Mutating a minibinder against a grass BTB domain-containing protein

The target was a BTB domain-containing protein from the grass family, Poaceae.

Target sequence: MKEGKEDMKPEVFKALLRFAYTGLLPETRKDQDVTCQHLLVAADRYGMRRLKLICEEKLCECINVGSAAIVLALAEQHRCEGLKKACFDFLAAPANLRAVVATEGFQHLSRSCPSLMAEVITMSLGIS

Starting minibinder: SEEEEEEFKEAAHEFAEDAEEVIEFKYGKAPEGEDLDEEEEEELEKKEKKLKRSFKRILKIIKKSKFNFENFDELIDILELILKIILKL

This is the structural model for those sequences.
């Protein structure tokens, strides 16, 4: 397969190889959300289901105001239902939603995922 | 009351659908920021007017029953921010 010929960051590539070789991921808590986002994309692209689930779990633990919209868009794009639910659980708190709506990631989300915008609106109004 | 809840749900879904339509039209027709032709600009204005109308409708319903919303002022602020984002896009 020649898919994914775009440059992959070295740290993401090394994590991918380490997982393929050992079945383990390094534990980095402070800055792992960006690396984990890239690793989720790579795992989905290459059909590495166990790695994808591990990345989803780690991202669920790291949802914050700065990442919520970005992670929500990734979850929709890569069909990560558990991660999507975790993002909406975070956004269900009005203070979190207000802060996230002001982020650059939310403006990107609104452009790339119109149906997610409708879901955010209905969730904010307390309807399904 | 049950009638008030149904009116609220209908208005909420209408606003959400109108928002999705504006976004889809805007970025489905001109994803790279290219100019819309006159016909497309007219259609966008029509969709934006519809969105603004459904927004005013849901706001009116929310204000009428504000004791049913625990974070009333915050909800209004959030919805206004969302509308501004959509219309700027």

All structures and outcomes here were computed rather than measured, with each mutation's effect inferred from a predicted model of the complex.

The first design carried His13→Ile, in the binder's first helix, where the histidine lay against Ile127 in a loop of the target. Built from the starting sequence, the variant was predicted to bind neither more strongly nor more weakly, and the starting design remained the current lead. The isoleucine made no steady contact with the target, and the binder's Asp77 stopped packing against target Arg98. The histidine's contact apparently contributed little.

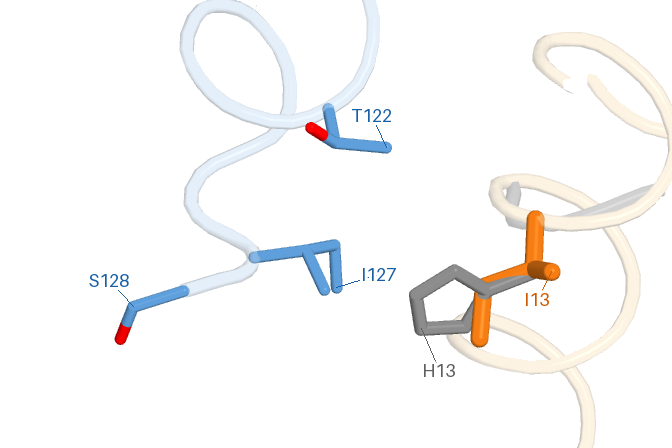
His13→Ile near target Thr122, Ile127 and Ser128, with the old side chain in gray, the new one in orange and the target's residues in blue. Each close-up shows one of several predicted models, with close polar atoms joined by dashes; the text goes by what most predictions agree on, which may be fewer bonds.

Further along that helix came Ile23→Met, at a residue that rested on the target's Pro114 and Met117. Owing to this mutation, the modelled complex strengthened, and the design became the current lead. Methionine kept both contacts and also reached target Ser110. Its longer, unbranched side chain probably followed this surface more easily than the stiffer isoleucine, while remaining hydrophobic.

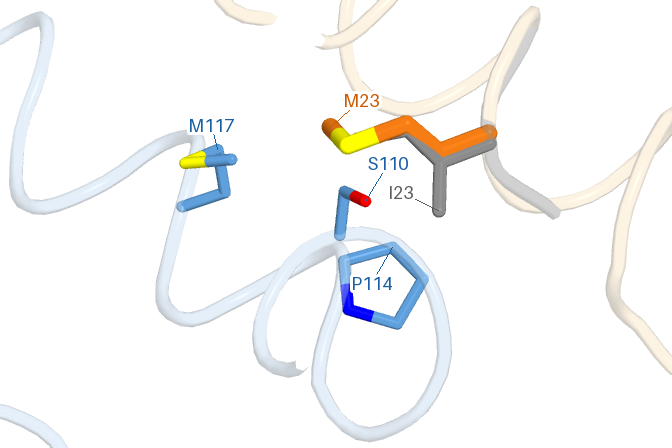
Ile23→Met with target Ser110, Pro114 and Met117.

Ala19→Ile changed a first-helix residue that only grazed the target's Ile121. With this mutation, the binder was expected to bind less tightly, so Ala19 stayed. The isoleucine did pack against Ile121, but the binder's Met23 lost target Met117, and its Ile85 exchanged target Phe106 and Gln107 for Val101. The added bulk seems to have disturbed the fit on both binding helices, costing more than the new contact was worth.

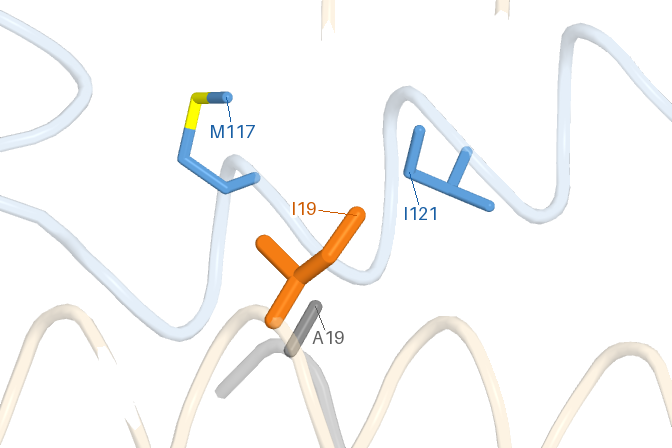
Ala19→Ile beside target Met117 and Ile121.

Glu24→Asp shortened an acidic side chain of the first helix that leaned on the target's Pro114. When it was introduced, the predicted complex was no different in strength, and the current lead was kept. Aspartate still touched Pro114, suggesting that this contact did not need the full length of a glutamate.

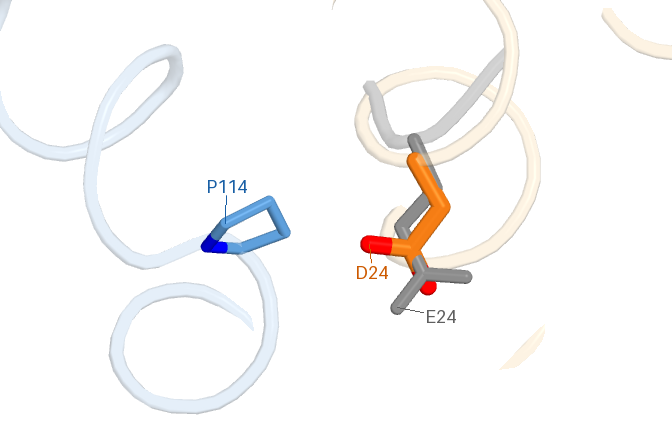
Glu24→Asp next to target Pro114.

The next design combined Phe15→Met and Ala19→Trp, one turn apart on the first helix. The phenylalanine had packed against the target's Ile121, which the alanine scarcely reached. This variant was predicted to be a far worse binder than the current lead and was dropped. It could not be placed on the target with confidence, so there were no new contacts to interpret. Crowding by tryptophan would agree with the earlier result for isoleucine at 19, but losing the ring at 15 could also have been responsible.

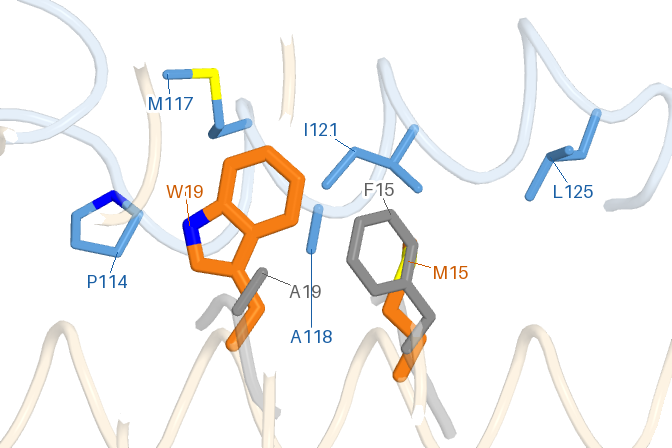
Phe15→Met and Ala19→Trp laid onto the earlier design's pose, with target Pro114, Met117, Ala118, Ile121 and Leu125.

Ala16→Met lengthened a first-helix residue that sat against Ala118 and Ile121 on a target helix. The computed outcome was a severe destabilization of the complex, and the mutation was discarded. Again the model found no reliable binding arrangement. Methionine may have been hard to accommodate where the helices come close, although without a trustworthy structure the cause remained uncertain.

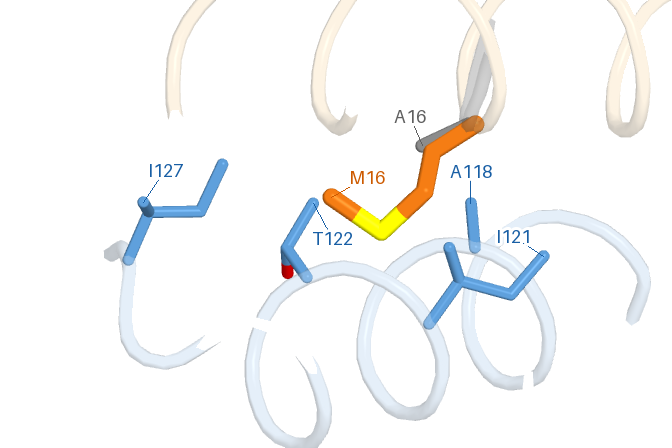
Ala16→Met superimposed on the earlier design's pose, with target Ala118, Ile121, Thr122 and Ile127.

In the binder's third helix, Leu81→Gln replaced a leucine that touched the target's Val101. The variant was predicted to be the stronger binder and took over as the current lead. Glutamine still packed against Val101, and the binder's Glu74 gained a salt bridge to target Arg98. A polar tip may suit a partly exposed position better than leucine does, but the contacts did not establish why this helped.

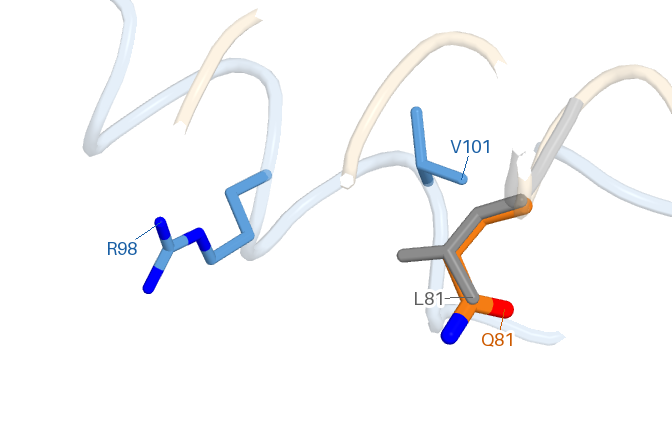
Leu81→Gln with target Arg98 and Val101.

Phe8→Asn removed an aromatic ring, early in the first helix, that lay across the target's Leu125 and Ile127. The modelled complex stayed as stable as before, and the mutation was not carried forward. Asparagine had no lasting contact with the target, while the binder's neighbouring Lys9 began to pack against Ile127. Either the ring had added little, or the lysine's hydrocarbon stem made up for its loss.

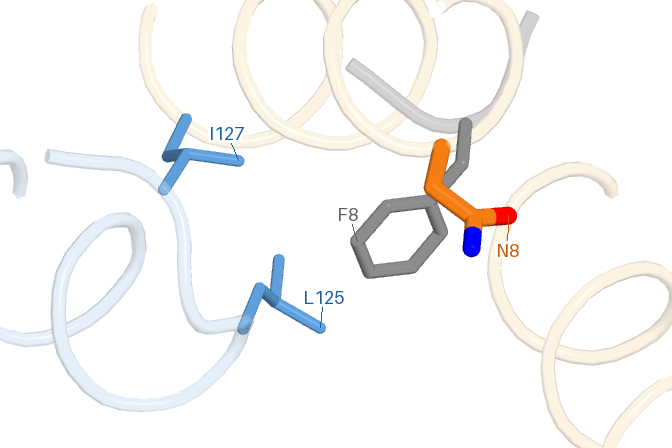
Phe8→Asn near target Leu125 and Ile127.

Late in the third helix, Ile85→Lys put a charge in place of a residue that packed against the target's Phe106 and Gln107. With lysine there, the binder was expected to bind less tightly, and the current lead stood. The lysine left both residues, instead touching target Val101 and hydrogen-bonding to its backbone, while the binder's Leu79 picked up target Leu125. These gains probably could not repay the loss of nonpolar packing against Phe106.

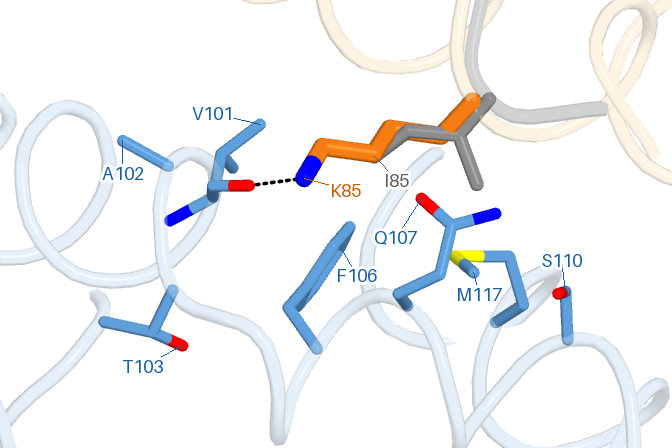
Ile85→Lys among target Val101, Ala102, Thr103, Phe106, Gln107, Ser110 and Met117.

His13→Phe and Glu24→Ile were made together, at first-helix positions that touched the target's Ile127 and Pro114, respectively. When the pair was introduced, the predicted complex was about as tight as before, and neither was kept. Phenylalanine reached target Thr122 as well as Ile127, and isoleucine stayed on Pro114. Together with the earlier single mutations, this suggested two tolerant positions where extra hydrophobicity bought little.

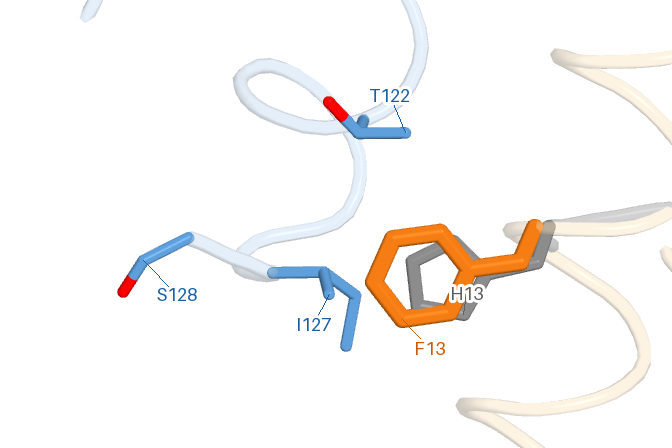
His13→Phe, one of the two mutations, with target Thr122, Ile127 and Ser128.

Tyr27→Lys altered the far end of the first helix, where the tyrosine rested against the target's Arg111. The variant was predicted to be a better binder than the current lead and replaced it. Lysine hydrogen-bonded to the backbone of target Ser112 and packed against Pro114, while the binder's terminal Leu89 gained contacts with target Ser110 and Arg111. A flexible chain ending in an amine is well suited to reaching a backbone carbonyl, and removing the ring may also have let Leu89 settle in.

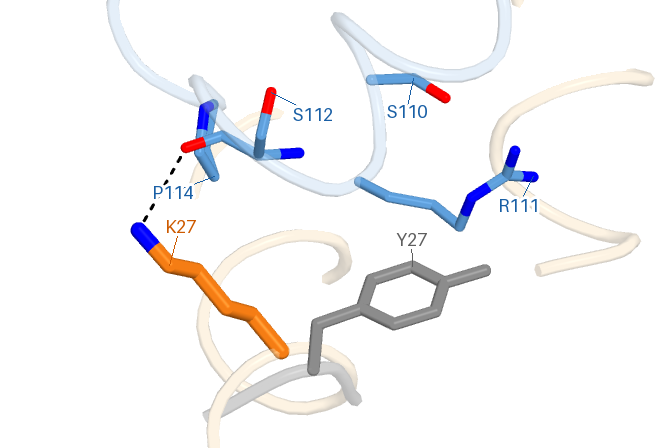
Tyr27→Lys with target Ser110, Arg111, Ser112 and Pro114.

Ala16→Val returned to the alanine facing the target's Ala118 and Ile121. The computed outcome was a complex of essentially unchanged stability, so alanine was retained. Valine kept both contacts, but the binder's Glu20 lost target Ser115, its Ile58 lost target Leu125, and its Lys27 lost the hydrogen bond to target Ser112. The site evidently had room for a small branched residue, and that hydrogen bond was probably not the whole benefit of Lys27.

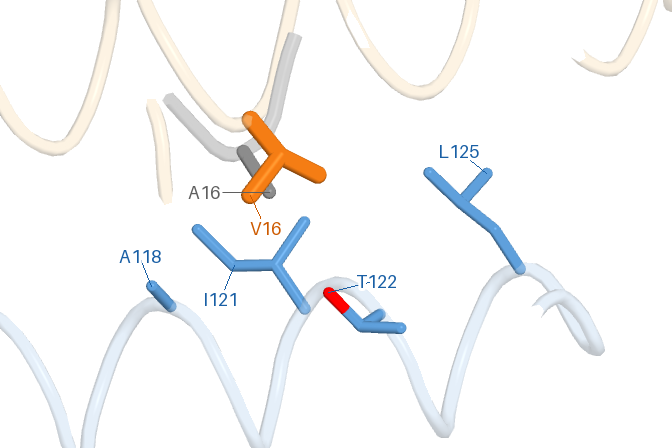
Ala16→Val with target Ala118, Ile121, Thr122 and Leu125.

Another design paired Glu20→Met in the first helix with Leu75→Asn in the third. The glutamate had lain against the target's Pro114, Ser115 and Ala118, and the leucine against its Ser124 and Leu125. Built from the current lead, the variant was predicted to be neither stronger nor weaker and was set aside. Methionine preserved the glutamate's contacts, while asparagine traded the leucine's packing for a hydrogen bond to the backbone of Ser124. The binder's Leu79 gained target Ile121 and Ser124, but its Ala16 lost target Ala118 and Ile121, and its Glu74 no longer packed against target Arg98. Gains and losses may have cancelled, though the two mutations could not be judged separately.

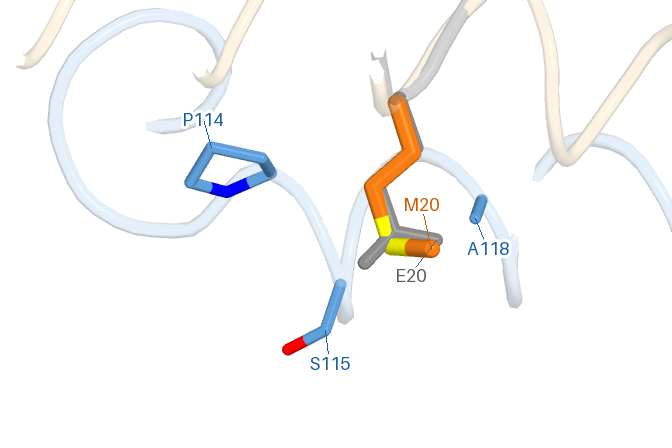
Glu20→Met, one mutation of the pair, with target Pro114, Ser115 and Ala118.

Ala16→Leu placed a larger branched residue at the alanine's contact with target Ala118 and Ile121. The modelled complex held about as well as before, leaving the current lead in place. Leucine kept both partners, but contacts shifted around it. The binder's Phe8, Ala12 and Glu20 lost target Ile127, Leu125 and Pro114, respectively, while its Ile82 gained target Met117. The backbone of binder Pro31 hydrogen-bonded to target Arg111, which also came near the like charge of binder Lys26. Since leucine was tolerated, size alone could not explain the methionine result, which had been obtained in an earlier lead.

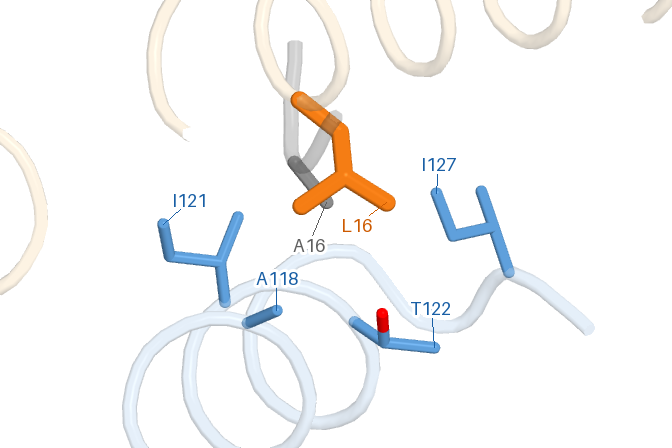
Ala16→Leu with target Ala118, Ile121, Thr122 and Ile127.

Phe8→Tyr and Ile85→Val changed opposite ends of the interface. The phenylalanine had covered the target's Leu125 and Ile127, and the isoleucine had touched its Phe106 and Gln107. With both mutations, the binder was expected to bind more tightly, and this design became the current lead. Tyrosine kept the ring's packing and added a hydrogen bond to the backbone of Leu125, while valine held on to Phe106 alone. The binder's Ala16, Ile58 and Leu75 lost target Ala118, Leu125 and Ser124, respectively. The new hydrogen bond and a more compact fit at 85 were both plausible causes, but neither mutation was tried alone.

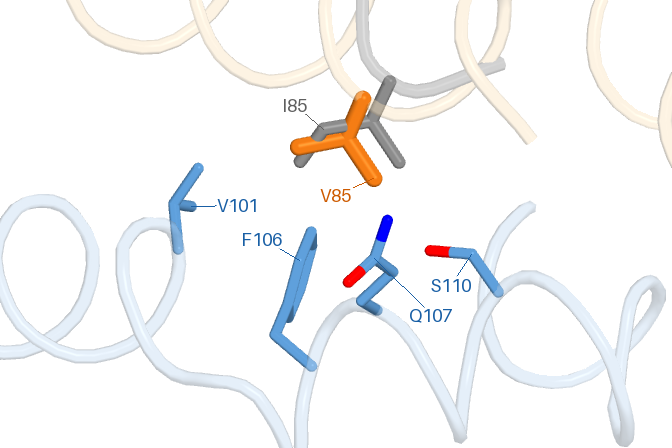
Ile85→Val, one of the two mutations, with target Val101, Phe106, Gln107 and Ser110.

Glu74→Gln neutralized a third-helix residue that packed against the target's Pro94 and Arg98 and formed a salt bridge with the arginine. When it was introduced, the predicted complex was no different in strength, and Glu74 stayed. Glutamine touched only Pro94, while the binder's Gln81 regained a contact with target Val101 that had lapsed. The salt bridge thus appeared dispensable, perhaps because the binder's Asp77 could also pair with Arg98, and it was a doubtful explanation for the earlier gain from Leu81→Gln.

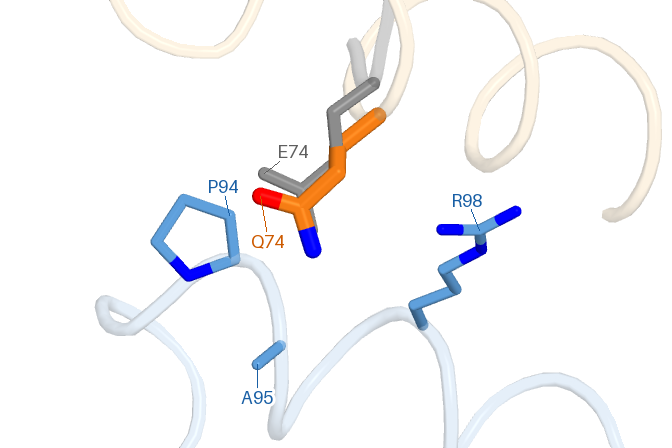
Glu74→Gln with target Pro94, Ala95 and Arg98.

Lys27→Phe put a ring back where the lysine had packed against the target's Ser112 and Pro114 and hydrogen-bonded to the Ser112 backbone. The variant was predicted to be a worse binder than the current lead, so lysine was kept. Phenylalanine lay against target Arg111, as tyrosine had. The binder's Asn71, Leu75 and Gln81 picked up target Pro94, Ser124 and Val101, respectively, and its Glu74 lost the salt bridge to target Arg98. With both aromatic residues faring worse than lysine, this position seemed to prefer a flexible, polar side chain directed toward Ser112 and Pro114.

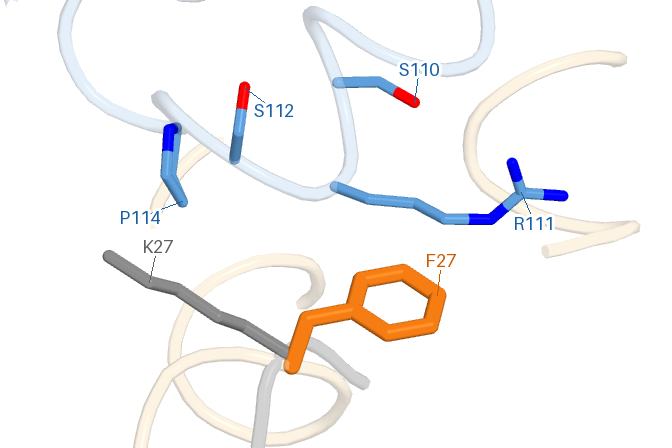
Lys27→Phe with target Ser110, Arg111, Ser112 and Pro114.

The best design overall carried Phe8→Tyr, Ile23→Met, Tyr27→Lys, Leu81→Gln and Ile85→Val. It was predicted to bind far better than the starting design, with a confidently modelled interface.

Final minibinder: SEEEEEEYKEAAHEFAEDAEEVMEFKKGKAPEGEDLDEEEEEELEKKEKKLKRSFKRILKIIKKSKFNFENFDELIDILEQILKVILKL

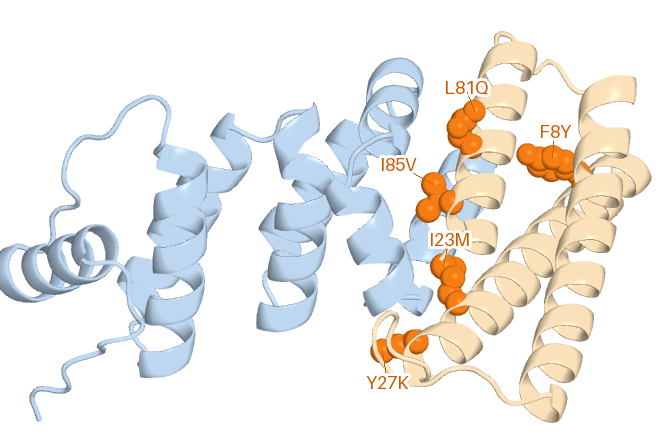
The whole final complex, with the target in pale blue, the binder in pale orange and the side chains that differ from the start as orange spheres.

For this target, the predictions favored two helices presenting a closely fitted, largely nonpolar face. On the binder's first helix, that meant Ala12 against target Leu125, Phe15 and Ala16 against Ile121, and a flexible methionine at 23 spanning Ser110, Pro114 and Met117. On the third helix, binder Ile78, Leu79 and Ile82 covered target Pro94, Leu97, Val101, Phe106, Ile121 and Leu125, and binder Asp77 paired with target Arg98, though these four were never varied. Position 85 favored a compact hydrophobic residue against target Phe106, and position 81 favored glutamine over leucine.

At the ends of the first helix, the favored side chains combined packing with a hydrogen bond to the target's backbone: lysine at 27 to Ser112 and, with credit shared with Val85, tyrosine at 8 to Leu125. Binder positions 13, 24 and 74 tolerated the changes tried, as did 20 and 75 together. The predictions argued against added bulk at 19, lysine at 85, an aromatic ring at 27 and methionine at 16, where valine and leucine were tolerated but offered no advantage over alanine.